# Reading the interface between a nanobody and ArsD

A methionine sat in a loop rich in acidic residues, an oily side chain with charged neighbors. It belonged to ArsD, an arsenical resistance operon protein from Bacillota, and lay in the site that this nanobody was designed to cover. All the structures and binding effects described here were computed, not measured.

The target sequence was: MENQTKTKIIVYGLKNDAPAQSGGCGCGPEGCGPQATMGEMYDEMVADLSGKMDNLEFEFIDVMENDLDDESEVVDLMKKEFPIPYVQINDKLRFYGGISSQAIYNDITKA

The starting nanobody was: DVQLQASGGGSVQAGGSLRLSCVASQNVSNFLGIGWYRQVPGSQRERVALIIQAVIFYAGSVEGRFTISRDNAKNSIYLQMNNLKPEDSAVYYCRANLGRGYWGQGTQVTVSS

Backbone model:
Amino acid sequence: MENQTKTKIIVYGLKNDAPAQSGGCGCGPEGCGPQATMGEMYDEMVADLSGKMDNLEFEFIDVMENDLDDESEVVDLMKKEFPIPYVQINDKLRFYGGISSQAIYNDITKA
Amino acid sequence: DVQLQASGGGSVQAGGSLRLSCVASQNVSNFLGIGWYRQVPGSQRERVALIIQAVIFYAGSVEGRFTISRDNAKNSIYLQMNNLKPEDSAVYYCRANLGRGYWGQGTQVTVSS
Repeated sequence: MENQTKTKIIVYGLKNDAPAQSGGCGCGPEGCGPQATMGEMYDEMVADLSGKMDNLEFEFIDVMENDLDDESEVVDLMKKEFPIPYVQINDKLRFYGGISSQAIYNDITKA
Repeated sequence: DVQLQASGGGSVQAGGSLRLSCVASQNVSNFLGIGWYRQVPGSQRERVALIIQAVIFYAGSVEGRFTISRDNAKNSIYLQMNNLKPEDSAVYYCRANLGRGYWGQGTQVTVSS
């Protein structure tokens, strides 16, 4: 069997803090509700996608606890004040301001 | 490179106040994030307060008592600490992030009961 290419999903945010945009995270019918942290939103995304897909790799990077590449897309978006969290898929920033399992699933399966 | 000079630590009785200052060698308006951290010997460094993308975050243990701010004209970052408790005793550090993170020297805060 050939090795399948793994899809790398990296979330950049603040692990112990909720996004500043409450209600903008693409939650269910009632909205976001309680103050989930970006780390908790990440964990829920991991659990959901792992149940639907194989060949995924996940990482959470806290933007204040790690050095970031000054020339990266992440730093560029932060300078432009795009709201965290950011979702990077295969080294390209695809989403910002929230973590949506459905949006990520659609992006991966569309390719 | 960024140099950060922290000051304002000292000893105070419980219920007292202190103001920490951190002067930067660059324009603080260029920072992606700025924050204050503290560390008690034998423990991991704890984030106390953070400004990132104009949003302010506090640790739950200090919310309502501590206020982080910045003064772009003075290239300074402040932590106003009110109603201090013995458990607030630690070495306090300022941190600035421009992509790469930079740390100031620690300043000791000691709160006696």

Numbering is sequential along each chain and follows no antibody scheme. The methionine was the target's Met64, contacted by the binder's Leu50, Arg95 and Asn97. The site also included a loop bearing Leu14 and Asp17, and a helix bearing Val75, Met78 and Lys79. At each step, a script made one or more substitutions in the current lead, the best design so far.

## 1. p.Phe57Pro

The CDR2 substitution p.Phe57Pro was predicted to be neutral, so the starting design remained the current lead. Phenylalanine had rested against the target's Leu14 and Asp17, whereas the compact proline kept only Asp17. New contacts from the binder's Gln53 to the target's Pro83 and Ile84 may have offset the loss.

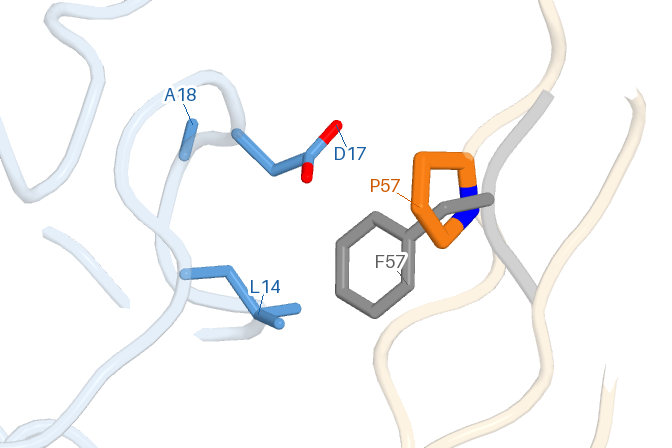
The p.Phe57Pro substitution, with the old side chain in gray, the new one in orange and the target's Leu14, Asp17 and Ala18 in blue. Each close-up shows one of several predicted models, with close polar atoms joined by dashes; the text goes by what most predictions agree on, which may be fewer bonds.

## 2. p.Phe57Tyr

With p.Phe57Tyr, the design was predicted to bind better and became the current lead. Tyrosine kept the ring against the target's Leu14 and Asp17 while adding a hydroxyl, plausibly a good match for a partly polar loop. The new bonding appeared elsewhere, however: the binder's Arg47 gained a hydrogen bond to the backbone of the target's Asn16.

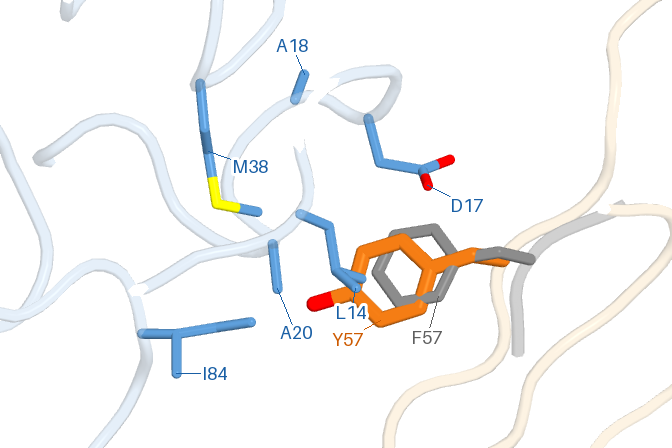
The p.Phe57Tyr substitution beside the target's Leu14, Asp17 and Ala18.

## 3. p.Gly101Ser

The calculation disfavored p.Gly101Ser in CDR3, and it was dropped. Both residues made a backbone hydrogen bond to the target's Asp67, and the binder's Arg95 even gained a salt bridge to the target's Glu65. The contacts did not explain the result.

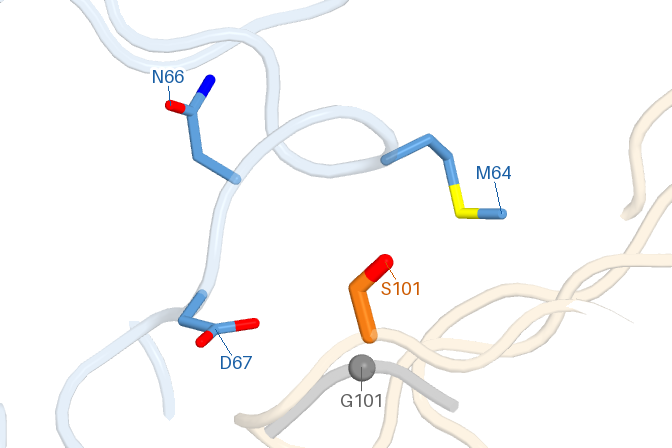
The p.Gly101Ser substitution near the target's Met64, Asn66 and Asp67.

## 4. p.Arg95Gln

Another CDR3 substitution, p.Arg95Gln, underperformed in silico and was set aside. Like arginine, glutamine lay against the target's Met64 and hydrogen-bonded to its backbone. What disappeared was the positive charge, which probably suited a loop carrying Glu65 and Asp67.

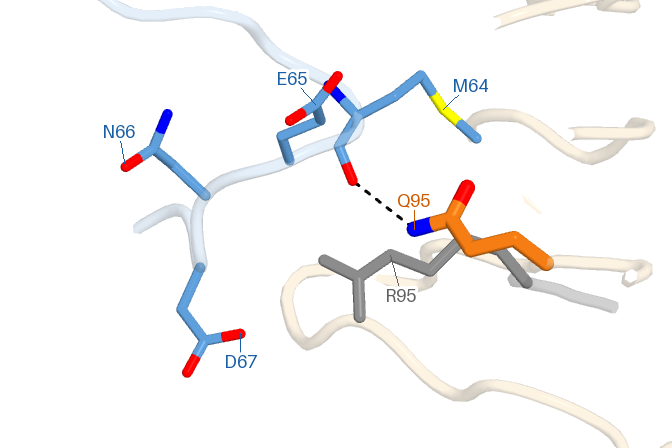
The p.Arg95Gln substitution beside the target's Met64, Glu65 and Asp67.

## 5. p.Leu32Asp

In CDR1, p.Leu32Asp gave a poorer predicted binder and was not kept. Leucine had covered Val75, Met78 and Lys79 on the target's helix, but aspartate reached only Met78. A carboxylate is costly to strip of water, and this largely nonpolar patch probably offered little in return.

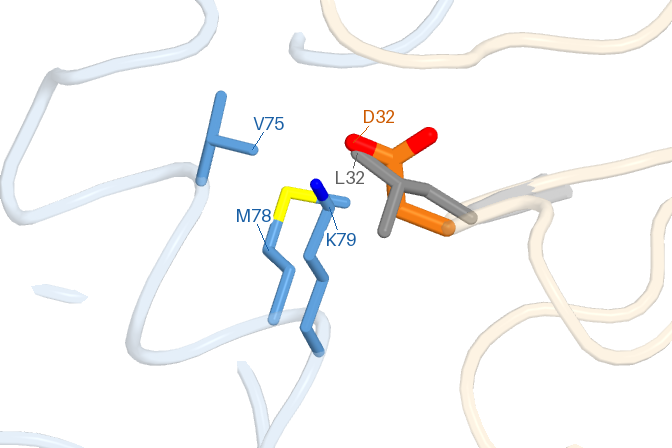
The p.Leu32Asp substitution facing the target's Val75, Met78 and Lys79.

## 6. p.Ile34Thr

The CDR1 substitution p.Ile34Thr made no clear difference in silico, leaving the current lead in place. Isoleucine and threonine each only grazed the target's Met64, which may be why a smaller, more polar residue was tolerated.

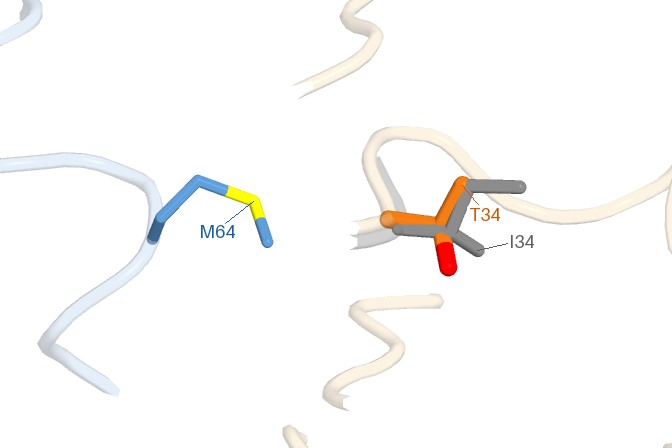
The p.Ile34Thr substitution near the target's Met64.

## 7. p.Gly33Ser, p.Arg95Asn and p.Leu98Pro

Together, p.Gly33Ser, p.Arg95Asn and p.Leu98Pro were predicted to be deleterious, and none was retained. The binder's Ser33 made firmer contact with the target's Met64 than glycine had. However, the short Asn95 lost arginine's hold on that methionine and its backbone, and Pro98 lost leucine's faint contact with the target's Asp70. Removing arginine was a plausible cause, given step 4, though the effects could not be separated.

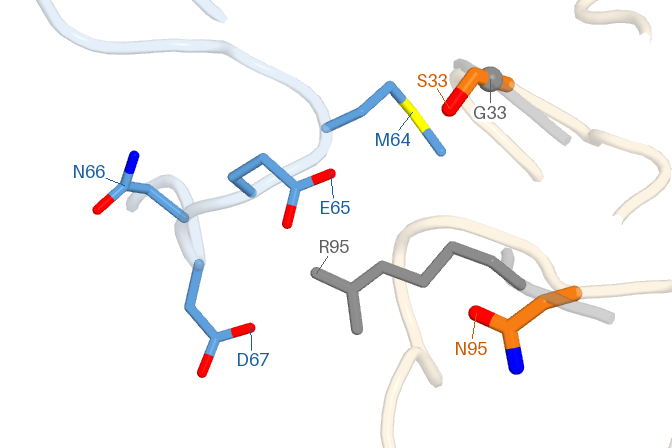
The p.Arg95Asn and p.Gly33Ser substitutions beside the target's Met64, Glu65 and Asp67.

## 8. p.Leu32Val

The p.Leu32Val design outperformed the current lead in silico and replaced it. Valine gave up the target's Val75 but stayed against Met78 and Lys79. Meanwhile, the binder's Gly99 and Arg100 gained backbone hydrogen bonds to the target's Asp70 and Leu68, respectively. A smaller side chain that was still nonpolar may have let CDR3 settle closer.

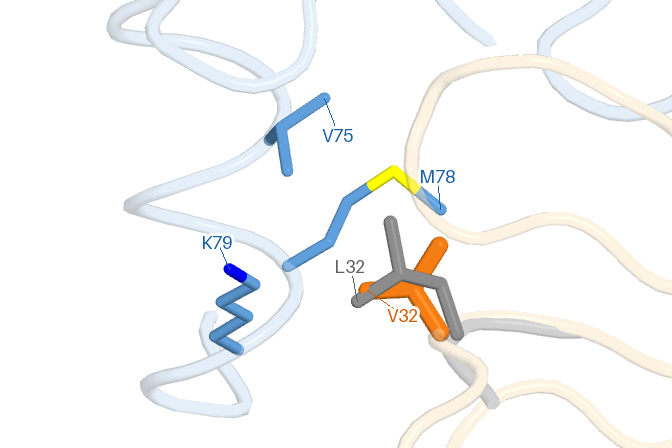
The p.Leu32Val substitution facing the target's Val75, Met78 and Lys79.

## 9. p.Gln53Val, p.Leu98Thr and p.Gly101Ser

The combination of p.Gln53Val, p.Leu98Thr and p.Gly101Ser was predicted to be beneficial, and all were carried forward in the new current lead. In CDR2, Val53 stayed against the target's Met78 and Glu81, though it could not reproduce glutamine's hydrogen bond to the Met78 backbone. Thr98 remained peripheral, and Ser101 lost glycine's backbone bond to the target's Asp67.

Nearby, the binder's Ile52 regained contact with Met78, its Ala54 met Glu81, and its Tyr57 formed a hydrogen bond to the backbone of the target's Ala18. A snugger CDR2 might explain the gain, but no single substitution could be credited. Ser101 alone had been disfavored in an earlier background.

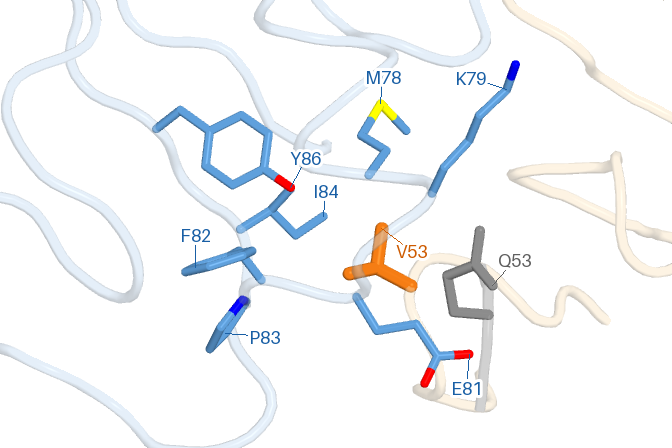
The p.Gln53Val substitution near the target's Met78, Glu81 and Phe82.

## 10. p.Gly99Ser

The design carrying p.Gly99Ser was predicted to bind worse and went no further. Serine preserved this CDR3 position's backbone hydrogen bond to the target's Leu68, and added contact with Leu68 and Asp70 as well as a hydrogen bond to the latter. These gains did not account for the outcome; perhaps the loop needed glycine's conformational freedom.

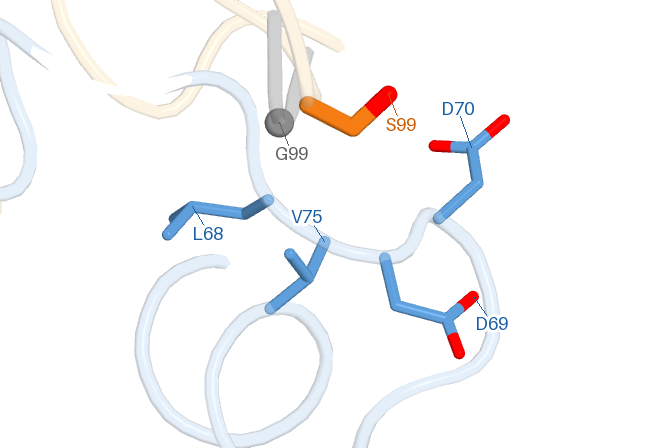
The p.Gly99Ser substitution beside the target's Leu68, Asp69 and Asp70.

## 11. p.Arg95Phe

Next came p.Arg95Phe, which was disfavored by the calculation and discarded. Phenylalanine still leaned on the target's Met64 but lost the hydrogen bond to its backbone. Together with the glutamine result, this suggested that covering the methionine was not enough without arginine's charged tip.

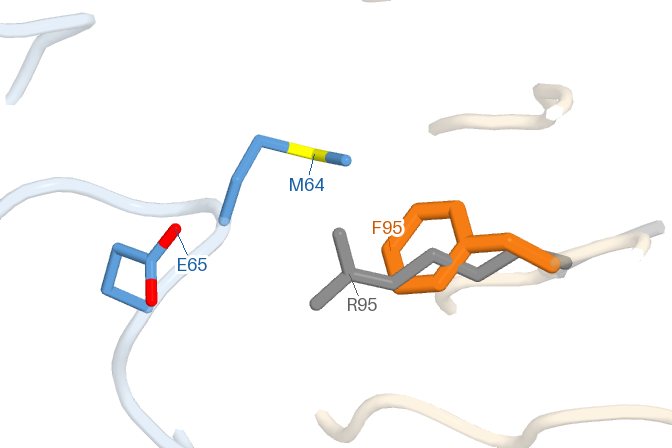
The p.Arg95Phe substitution beside the target's Met64 and Glu65.

## 12. p.Tyr57Glu

The substitution p.Tyr57Glu was predicted to be strongly deleterious and was rejected. Glutamate lost tyrosine's contact with the target's Leu14 and its bond to the Ala18 backbone, and placed a negative charge next to Asp17. Since proline had lost Leu14 without a clear penalty, charge repulsion was probably an important part of the cost.

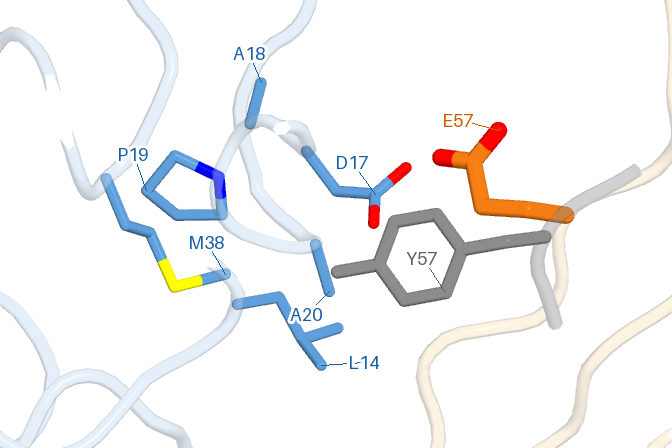
The p.Tyr57Glu substitution near the target's Leu14, Asp17 and Ala18.

## 13. p.Ile52Asn

With p.Ile52Asn in CDR2, the design was a far poorer predicted binder, and the current lead stood. Isoleucine had bridged the target's Leu14, Met64 and Met78, side chains from separate parts of the site. Asparagine made only glancing contacts, and the binder's Tyr57 also lost its bond to the target's Ala18. A polar amide seemed ill suited to this hydrophobic center.

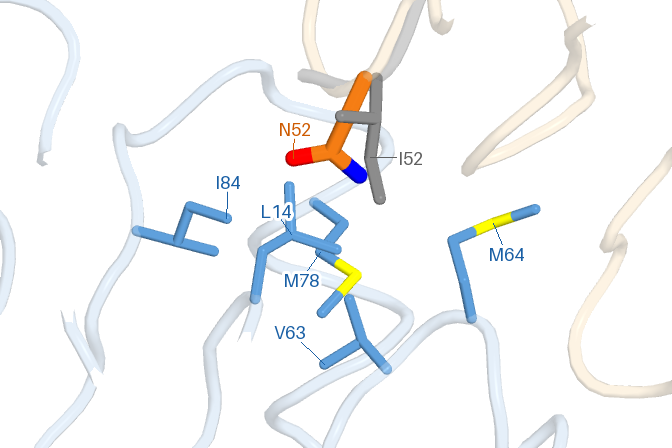
The p.Ile52Asn substitution among the target's Leu14, Met64 and Met78.

## 14. p.Tyr57Ile, p.Arg100Lys and p.Ser101Val

Introduced together, p.Tyr57Ile, p.Arg100Lys and p.Ser101Val underperformed by a wide margin in silico, and none was kept. Ile57 retained the target's Asp17 but lost Leu14 and the bond to Ala18. Lys100 lay against the target's Asp67 as arginine had, and Val101 gained a backbone hydrogen bond to it. The clearest losses were at position 57, although the blame could not be assigned to it alone.

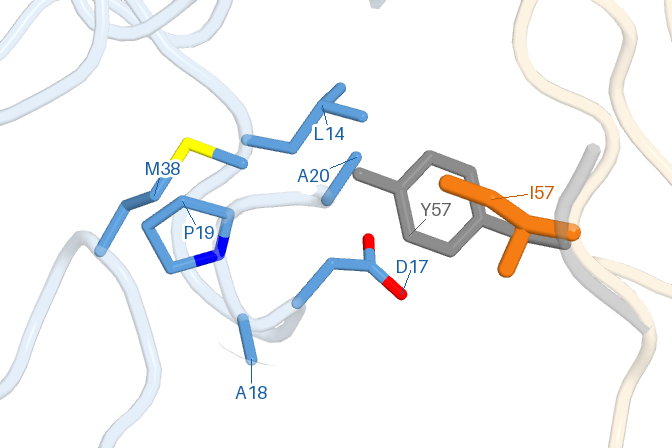
The p.Tyr57Ile substitution near the target's Leu14, Asp17 and Ala18.

## 15. p.Asn97Leu

The calculation treated p.Asn97Leu in CDR3 as neutral, so asparagine stayed. Both side chains rested against the target's Met64, and the binder's Thr98 picked up a hydrogen bond to the target's Asp70. Polar and nonpolar residues of similar size apparently served about equally well here.

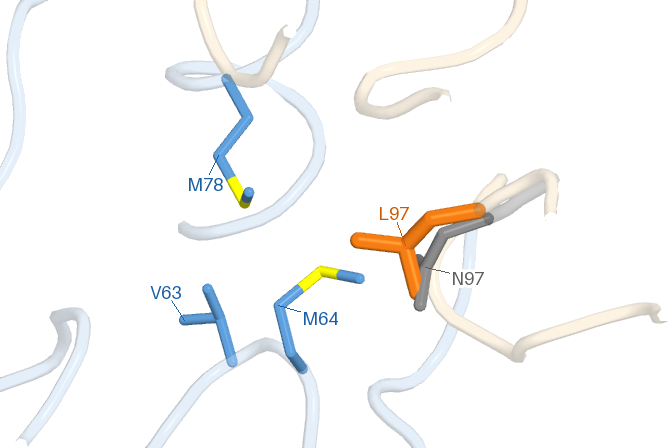
The p.Asn97Leu substitution near the target's Val63, Met64 and Met78.

## 16. p.Asn30Arg

Predicted binding was essentially unchanged by p.Asn30Arg in CDR1, and so was the current lead. Asparagine and arginine both merely brushed the target's Lys79. The position was probably too peripheral for the added charge to matter.

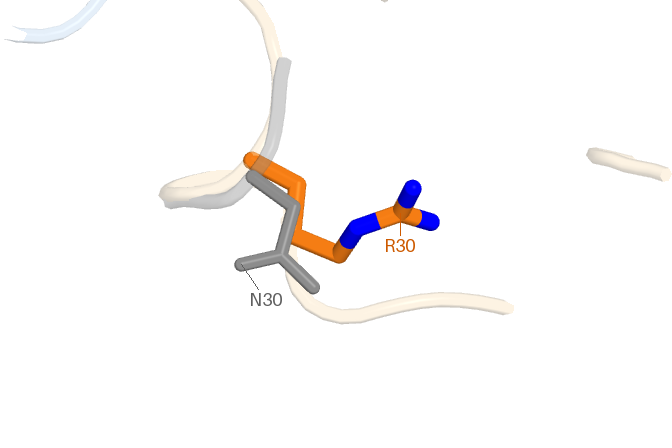
The p.Asn30Arg substitution, with no target residue close enough to be drawn.

## 17. p.Leu50Asn, p.Val53Leu and p.Arg95Lys

A design combining p.Leu50Asn, p.Val53Leu and p.Arg95Lys was predicted to bind far worse and was abandoned. The binder's Leu50 and Arg95 had both engaged the target's Met64, while Val53 had sat against Met78 and Glu81. The variant could not be placed reliably on the target, so its contacts were unknown. Disturbing the methionine's partners together was one possible explanation.

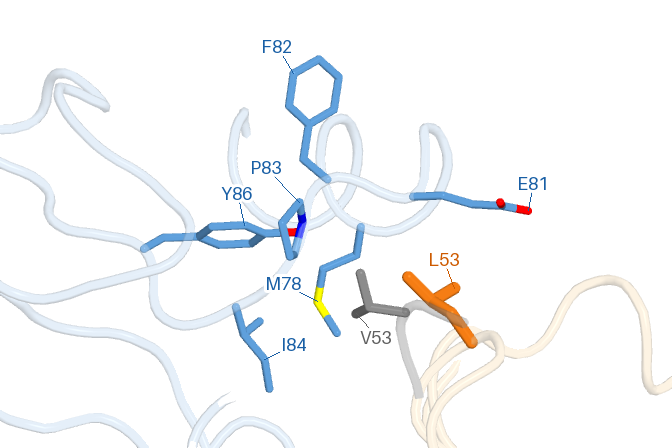
The p.Val53Leu substitution near the target's Met78, Glu81 and Phe82.

## 18. p.Val32Asp

The substitution p.Val32Asp was strongly disfavored by the calculation and was not adopted. Valine's contacts with the target's Met78 and Lys79 vanished, and the nanobody shifted, leaving the aspartate near the like-charged Asp70 of the target. The binder's Val53 and Ala54 also lost the target's Glu81. As in step 5, an acid appeared to be a poor substitute for a nonpolar side chain here.

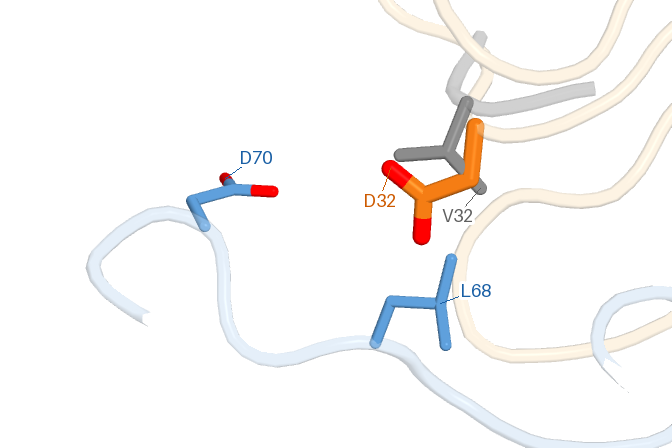
The p.Val32Asp substitution near the target's Leu68 and Asp70, with the old binder laid onto the new pose.

## What ArsD wanted from a binder

The best design was the one from step 9, carrying p.Leu32Val, p.Gln53Val, p.Phe57Tyr, p.Leu98Thr and p.Gly101Ser. It was predicted to bind far better than the starting nanobody, and its interface was modelled with confidence.

Its sequence was: DVQLQASGGGSVQAGGSLRLSCVASQNVSNFVGIGWYRQVPGSQRERVALIIVAVIYYAGSVEGRFTISRDNAKNSIYLQMNNLKPEDSAVYYCRANTGRSYWGQGTQVTVSS

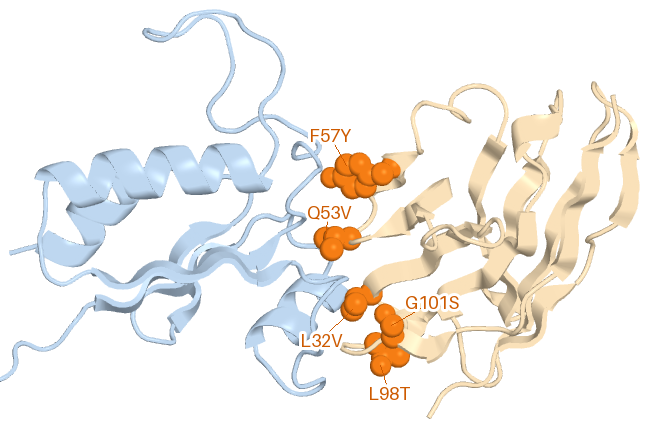
The final complex, with the target in pale blue, the binder in pale orange and side chains that differ from the start as orange spheres.

The predictions favored a hydrophobic center, with the binder's Ile52 spanning the target's Leu14, Met64 and Met78. At binder position 32 they favored a small nonpolar side chain against the helix. Leu50 and Val53 extended this nonpolar surface, though neither position was tested alone.

Around that center, the calculation preferred Tyr57 beside the target's Asp17 loop, where the binder's Arg47 also supplied a salt bridge. Along the acidic loop, it preferred Arg95 against Met64 and its backbone, and Gly99 paired with the backbone of Leu68. Binder positions 30, 34 and 97 tolerated the alternatives tried.

The predictions argued against acids at binder positions 32 and 57, a polar amide at 52, an uncharged residue at 95, and serine at 99, even though that serine added a hydrogen bond.